# Side-chain changes in a minibinder against a Neisseria adhesin

The target was an adhesin from Neisseria, or possibly one domain of it. Its binding site consisted mostly of loops, with contributions from strands and helices. All structures and outcomes described here were computed, and remain predictions that no experiment has verified.

Target sequence: MIAACATHIPASGFYADESYAKRSEGYDWVGIDIAQIDREHYRVTVNSRSDTNRPTCSGNFTARVVGRDTLQVDSEQGPFQLVFGKDSLTIDSEEDDRILYYFCRGGASLIGEYHKFR

Starting minibinder, 94 residues: HDDDDDDDDEEKELNELFERIHLRFDIFRERLSEKLRKIMKKLLKRLLEELGVSPKDVKKLRKKFKFILRKIQKKIRNIFNKFMRELQQEFNHQ

Co-folded model of the target and the binder:
């Protein structure tokens, strides 16, 4: 019997922005991989289309479960959250938007919604 | 013009040119993003202090602006990528 837990945090998954569907056309995309490490922690990896010199965004974080649908990353630049929906996740920080620009180049940021592909 | 054995060198120089253009555009986009974020902060401050918009509503607007800025940046990246492909095509045509 599958327990009726209200969590939206799967054990693993890959979520990406809408540019990912056009990745073979050379579109820049950002993707978020999650993988559960233990009951309270997840590995969160930020991938993007990269060539030798210009990844749009990158990062590798350990996140804590802080709610039924929420992971928090306590990065060296400050905290930010991943909030999970049915087939999506949203990245934001209530405290300081600059944190989410730090991990990206060219004025990009991690802020926004990512849709599940796996 | 003889059978130019410099094709490999010319290709390397062209690739290096495009890399420099990409880097300059990254810098331009970073500066633009910083200016837009500063404008957003000033606007939200005016809404709160001068126009009496509630802190709750200012917080909602801040979230919407952040998402809009991300969408703008993504559109600029895609337009730039198309532009660079067209430019490279013109150079190869010569």

Two binder helices met the site. The first lay against the target's Tyr101 and Gly106, while the second ran past its Ile111 and acidic residues including Asp17, Asp28, Asp92 and Asp97. Each mutant was made from, and compared with, the best design so far, called the parent.

## Asp26→Leu and Glu30→Ala

This pair of changes in the first helix was expected to reduce affinity. Both original residues had rested against the target's Gly106, and Glu30 had hydrogen-bonded to its backbone. Ala30 stayed in contact but could not form that bond, while Leu26 only grazed the glycine. Either change could have been responsible.

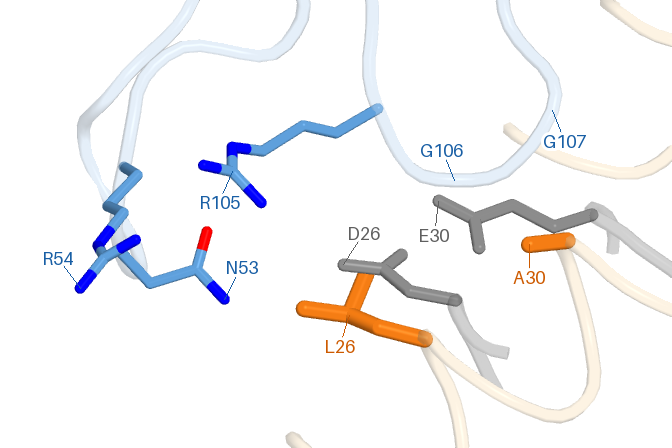
Asp26→Leu and Glu30→Ala near the target's Arg105, Gly106 and Gly107, with old side chains gray, new ones orange and target residues blue. Throughout, dashed lines are the polar contacts of just the one model drawn; the text goes by what most predictions agree on, which may be fewer bonds.

## Lys41→Pro

The Lys41→Pro mutant ranked worse. Neither residue made a lasting contact with the target, so direct interactions did not explain the result. Proline lacks a backbone amide hydrogen and may have disturbed the first helix.

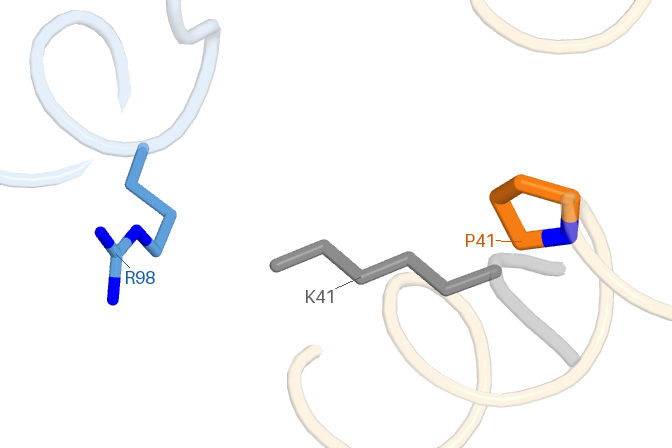
Lys41→Pro with the target's Arg98.

## Glu19→Ser

Changing Glu19 to serine was predicted to be harmless, though no improvement, and the parent stayed. This first-helix glutamate had formed a salt bridge with the target's Arg54, whereas serine found no stable partner. The bridge apparently contributed little.

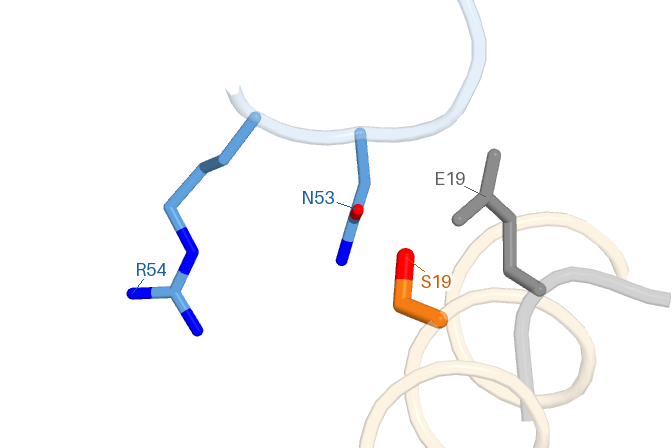
Glu19→Ser beside the target's Asn53 and Arg54.

## Lys66→Glu

Predicted affinity fell sharply with Lys66→Glu. From the second helix, the lysine had formed salt bridges with the target's Asp92 and Asp97 and lain against Ile111. The mutant could not be placed reliably on the target, plausibly because those aspartates repelled the new negative charge.

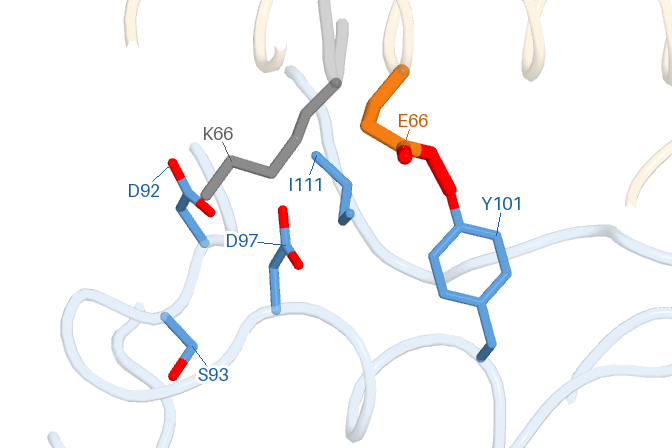
Lys66→Glu among the target's Asp92, Asp97 and Ile111.

## Ser33→Val

Ser33→Val was expected to enhance affinity, and this mutant became the parent. In the first helix, serine had scarcely reached the target's Tyr101 and Gly107, but valine packed against both. Its branched, nonpolar side chain probably filled the space between the aromatic ring and the glycine backbone. The binder's nearby Arg37 also gained a salt bridge with the target's Asp97, while approaching the like-charged Arg98.

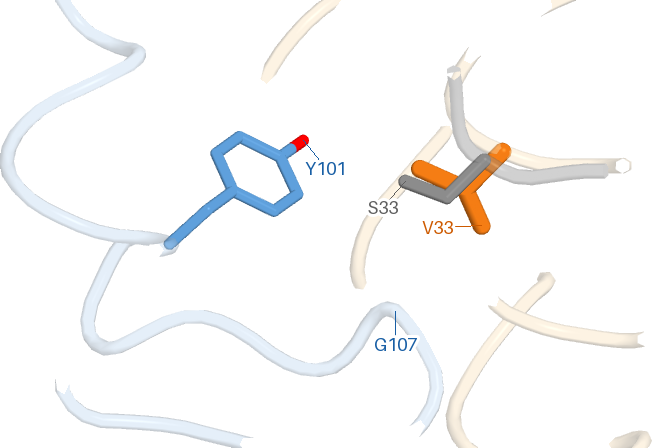
Ser33→Val next to the target's Tyr101 and Gly107.

## Leu69→Val

With Leu69→Val, predicted affinity was essentially unchanged, and leucine was kept. Both side chains merely brushed the target's Tyr101 from the second helix, so shortening the residue probably cost little packing.

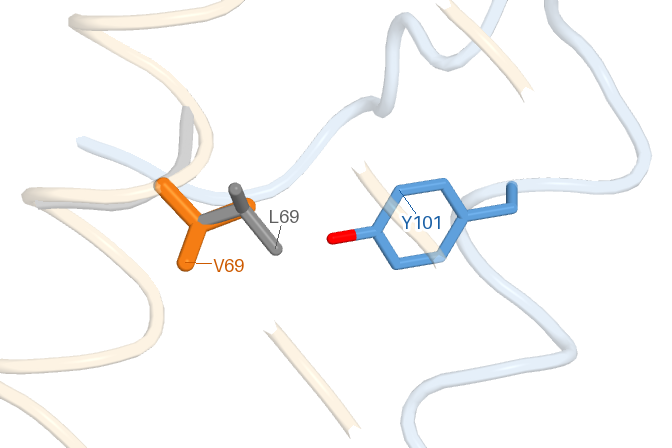
Leu69→Val near the target's Tyr101.

## Glu19→Leu and Phe67→Gly

This double mutant was predicted to bind worse. Leu19 lost the salt bridge to the target's Arg54, and Gly67 gave up the phenylalanine's packing on Thr90, Ile111 and Gly112. Since serine had been tolerated at position 19, the missing ring was the likelier cause, although it was not tested alone. Glycine may also have loosened the second helix.

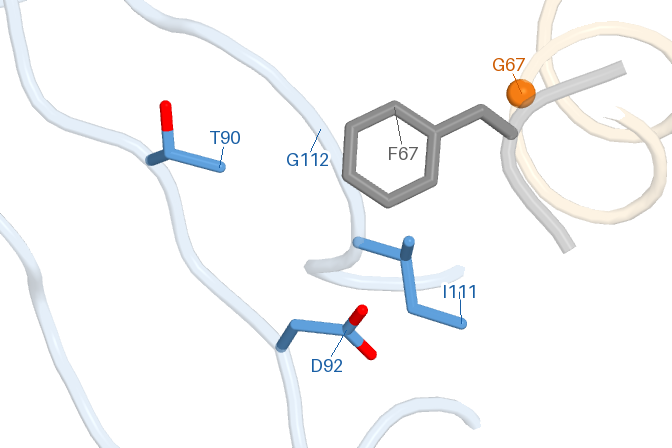
Phe67→Gly over the target's Thr90, Ile111 and Gly112.

## Glu19→Arg

Glu19→Arg ranked about level with the parent and was not retained. The salt bridge with the target's Arg54 disappeared, and the new arginine made no persistent contact. Tolerance of even a reversed charge suggested that this position mattered little to the interface.

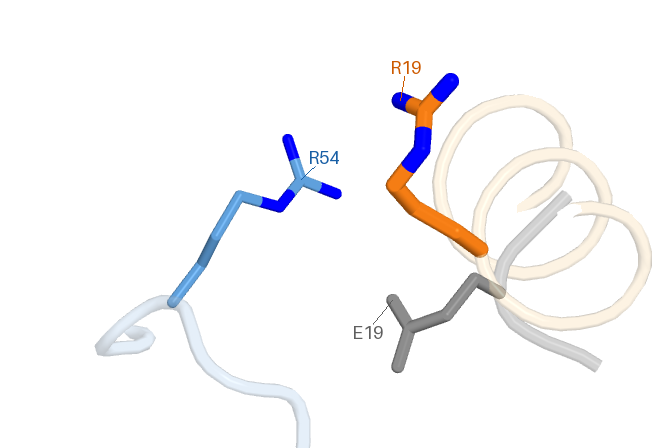
Glu19→Arg near the target's Arg54.

## Leu23→Ile and Asp26→Ser

Together, these first-helix changes were predicted to be very harmful. In the parent, Leu23 made only glancing contact with the target's Arg54, while Asp26 lay against Gly106 and by now formed a salt bridge with Arg105. No dependable binding arrangement emerged for the mutant. Losing the aspartate's charge was a plausible cause, but an effect of isoleucine could not be excluded.

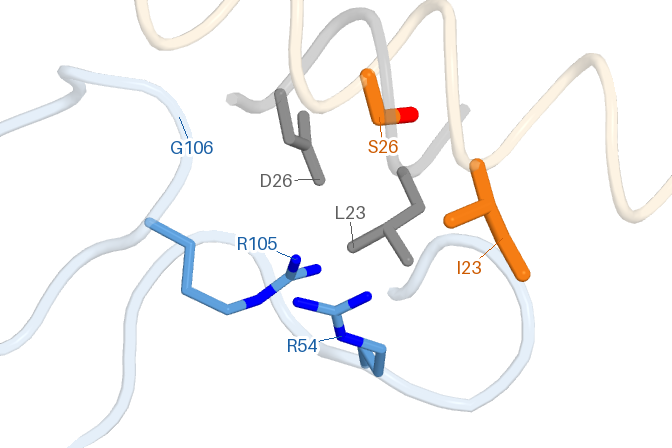
Leu23→Ile and Asp26→Ser near the target's Arg54, Arg105 and Gly106.

## Arg37→Leu and Lys74→Arg

This combination ranked far worse. Arg37 had paired with the target's Asp97 and packed on Tyr101, while Lys74, in the second helix, had formed salt bridges with Asp17 and Glu18. Leucine removed one positive charge, and arginine changed the shape and reach of the other. The mutant's placement was too uncertain to show which mattered.

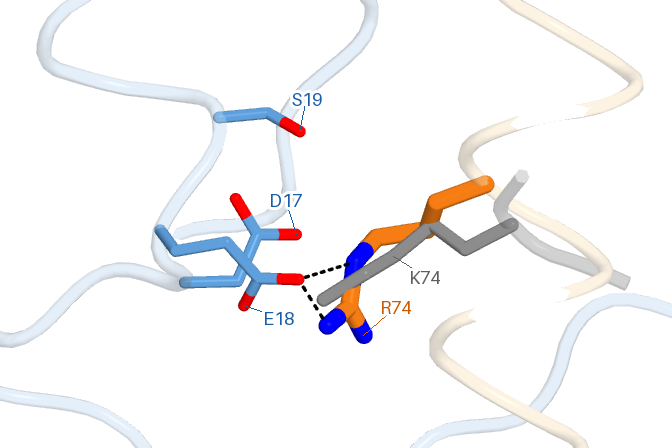
Lys74→Arg beside the target's Asp17, Glu18 and Ser19.

## Val33→Asn

Val33→Asn was expected to reduce affinity greatly. Asparagine still packed against the target's Tyr101 and Gly107, although the binder's Gln73 lost a hydrogen bond to the Gly106 backbone. Chemistry seemed to matter more than contact here: a polar amide is costly to shield from water without hydrogen-bond partners, a cost that valine avoids.

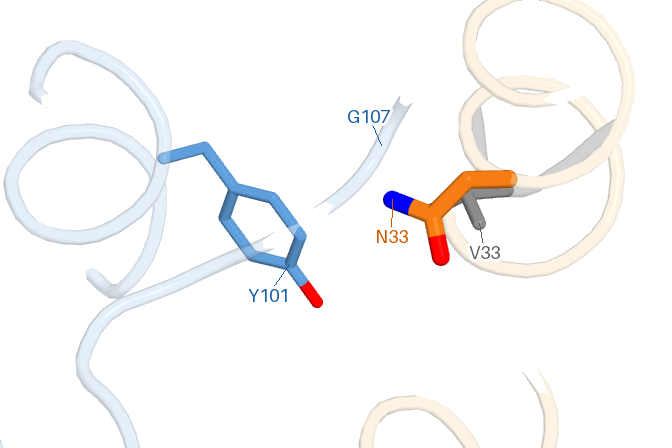
Val33→Asn against the target's Tyr101 and Gly107.

## Arg37→Asp and Gln73→Phe

Predicted affinity fell with these two changes. Asp37 put a negative charge beside the target's Asp97, replacing a salt bridge with likely repulsion, and no longer packed on Tyr101. In the second helix, Gln73 had hydrogen-bonded to the Gly106 backbone and touched Gly107 and Ala108, whereas phenylalanine held no stable contact. Both changes may have contributed.

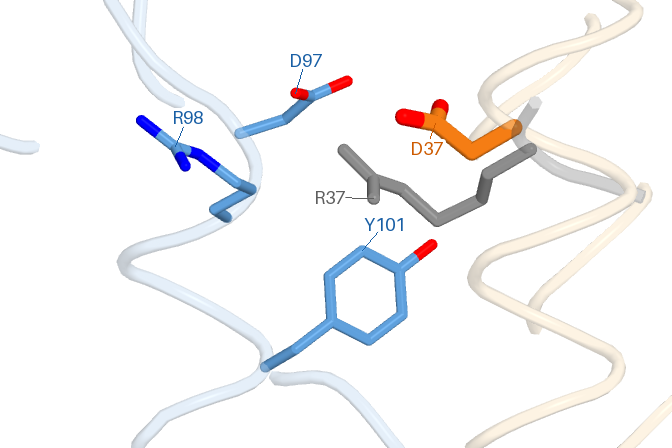
Arg37→Asp near the target's Asp97, Arg98 and Tyr101.

## Arg37→Met and Asn81→Leu

This mutant was predicted to bind better, and both changes were carried into the new parent. Met37 packed against the target's Asp97, giving up the salt bridge and the Tyr101 contact but also removing a positive charge from beside Arg98. In the second helix, Leu81 traded asparagine's hydrogen bond to the target's Asp28 for packing on Asp28 and Arg49. Relief of repulsion or added nonpolar contact could explain the gain, but neither change was tested separately.

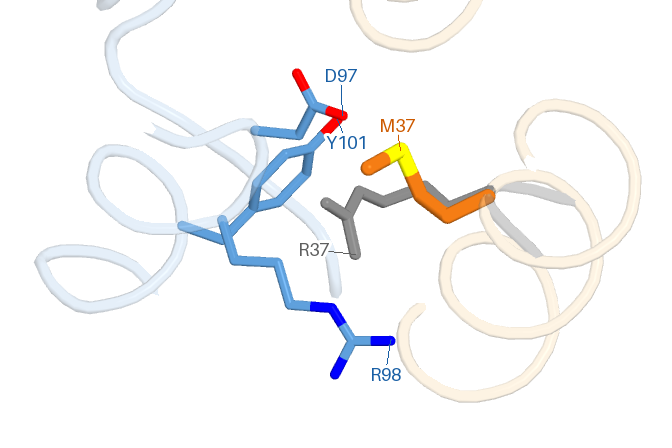
Arg37→Met beside the target's Asp97, Arg98 and Tyr101.

## Asp26→Phe

Asp26→Phe alone caused a large drop in predicted affinity, with no trustworthy model of the complex. The aspartate had paired with the target's Arg105 and rested on Gly106. Phenylalanine could not supply the charge and may have been too bulky. Leucine and serine here had also ranked worse, albeit alongside other changes, consistent with a preference for the acidic side chain.

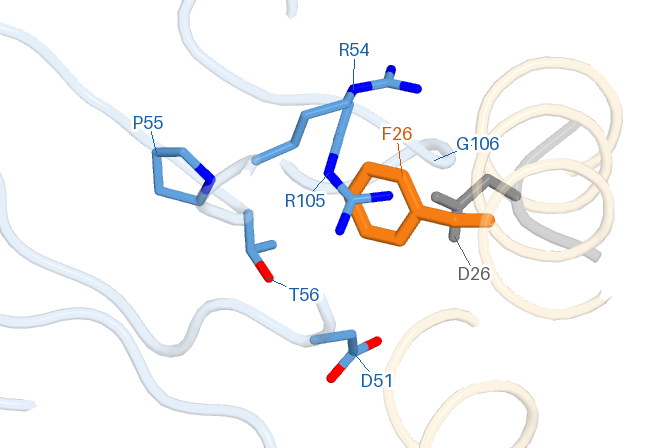
Asp26→Phe, laid onto the parent's pose, near the target's Arg54, Arg105 and Gly106.

## Lys82→Leu

The Lys82→Leu mutant was predicted to bind far worse, and its position on the target was uncertain. This second-helix lysine had made no sustained contact with the target, so the contacts left the loss unexplained.

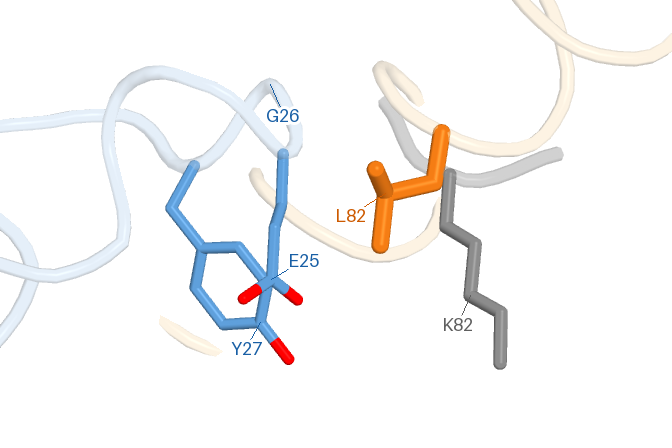
Lys82→Leu near the target's Glu25, Gly26 and Tyr27.

## Arg70→Ala

Predicted affinity rose with Arg70→Ala, and the change was kept. From the second helix, arginine had formed a salt bridge with the target's Asp17, hydrogen-bonded to the Ile111 backbone and packed on that residue. Alanine preserved only the packing, so the contacts alone did not account for the gain. Perhaps confining a long, charged side chain cost more than its bonds returned, particularly as the binder's Lys74 also paired with Asp17.

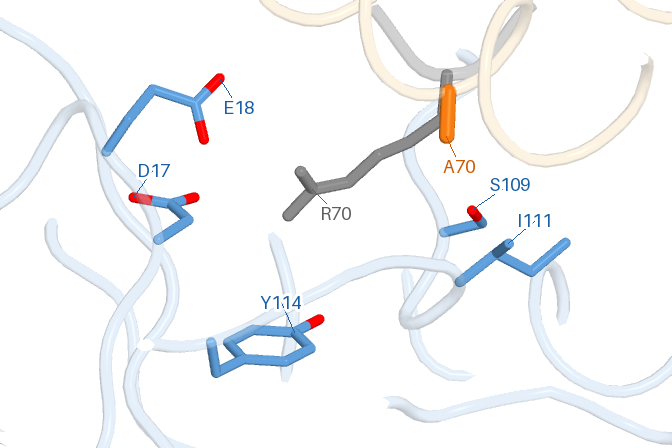
Arg70→Ala near the target's Asp17 and Ile111.

## The final design and what the target favors

The best design carried Ser33→Val, Arg37→Met, Arg70→Ala and Asn81→Leu. It ranked far better than the starting design, and its interface was predicted with confidence.

Final sequence: HDDDDDDDDEEKELNELFERIHLRFDIFRERLVEKLMKIMKKLLKRLLEELGVSPKDVKKLRKKFKFILAKIQKKIRNIFLKFMRELQQEFNHQ

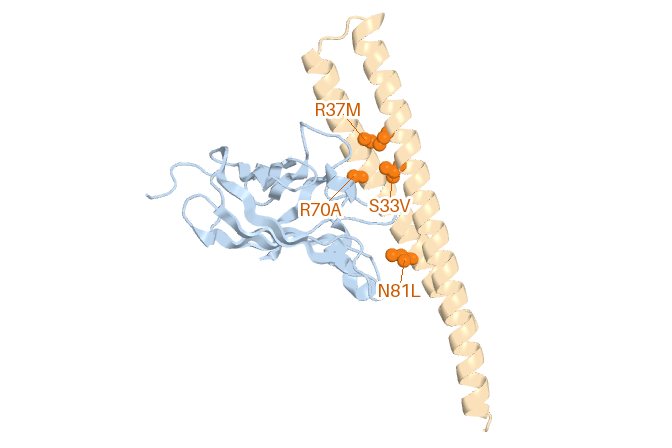
The final complex, with the target pale blue, the binder pale orange and side chains that differ from the start as orange spheres.

The predictions favored charge matching at particular places: the binder's Asp26 by the target's Arg105, and Lys66 by Asp92 and Asp97. They also favored a compact nonpolar residue at binder position 33, against Tyr101 and Gly107, and alanine over arginine at position 70, against Ile111. Met37 and Leu81 were favored as a pair, although Leu81 showed no steady target contact in the final model.

Evidence from double mutants, which was less direct, supported keeping the binder's Phe67 over the target's Thr90, Ile111 and Gly112, Glu30 and Gln73 along the Gly106 loop, and Lys74 beside Asp17. The binder's Arg77 and Asn78 also engaged the target's Asp28, but were never varied. Positions 19 and 69 tolerated the single changes tried.

The predictions argued against a bulky neutral residue at binder position 26, a polar one at 33, and negative charge facing the target's Asp97 from position 66 or, probably, 37. Proline at 41 and leucine at 82 were also disfavored, even though the lysines they replaced had made no steady contact with the target.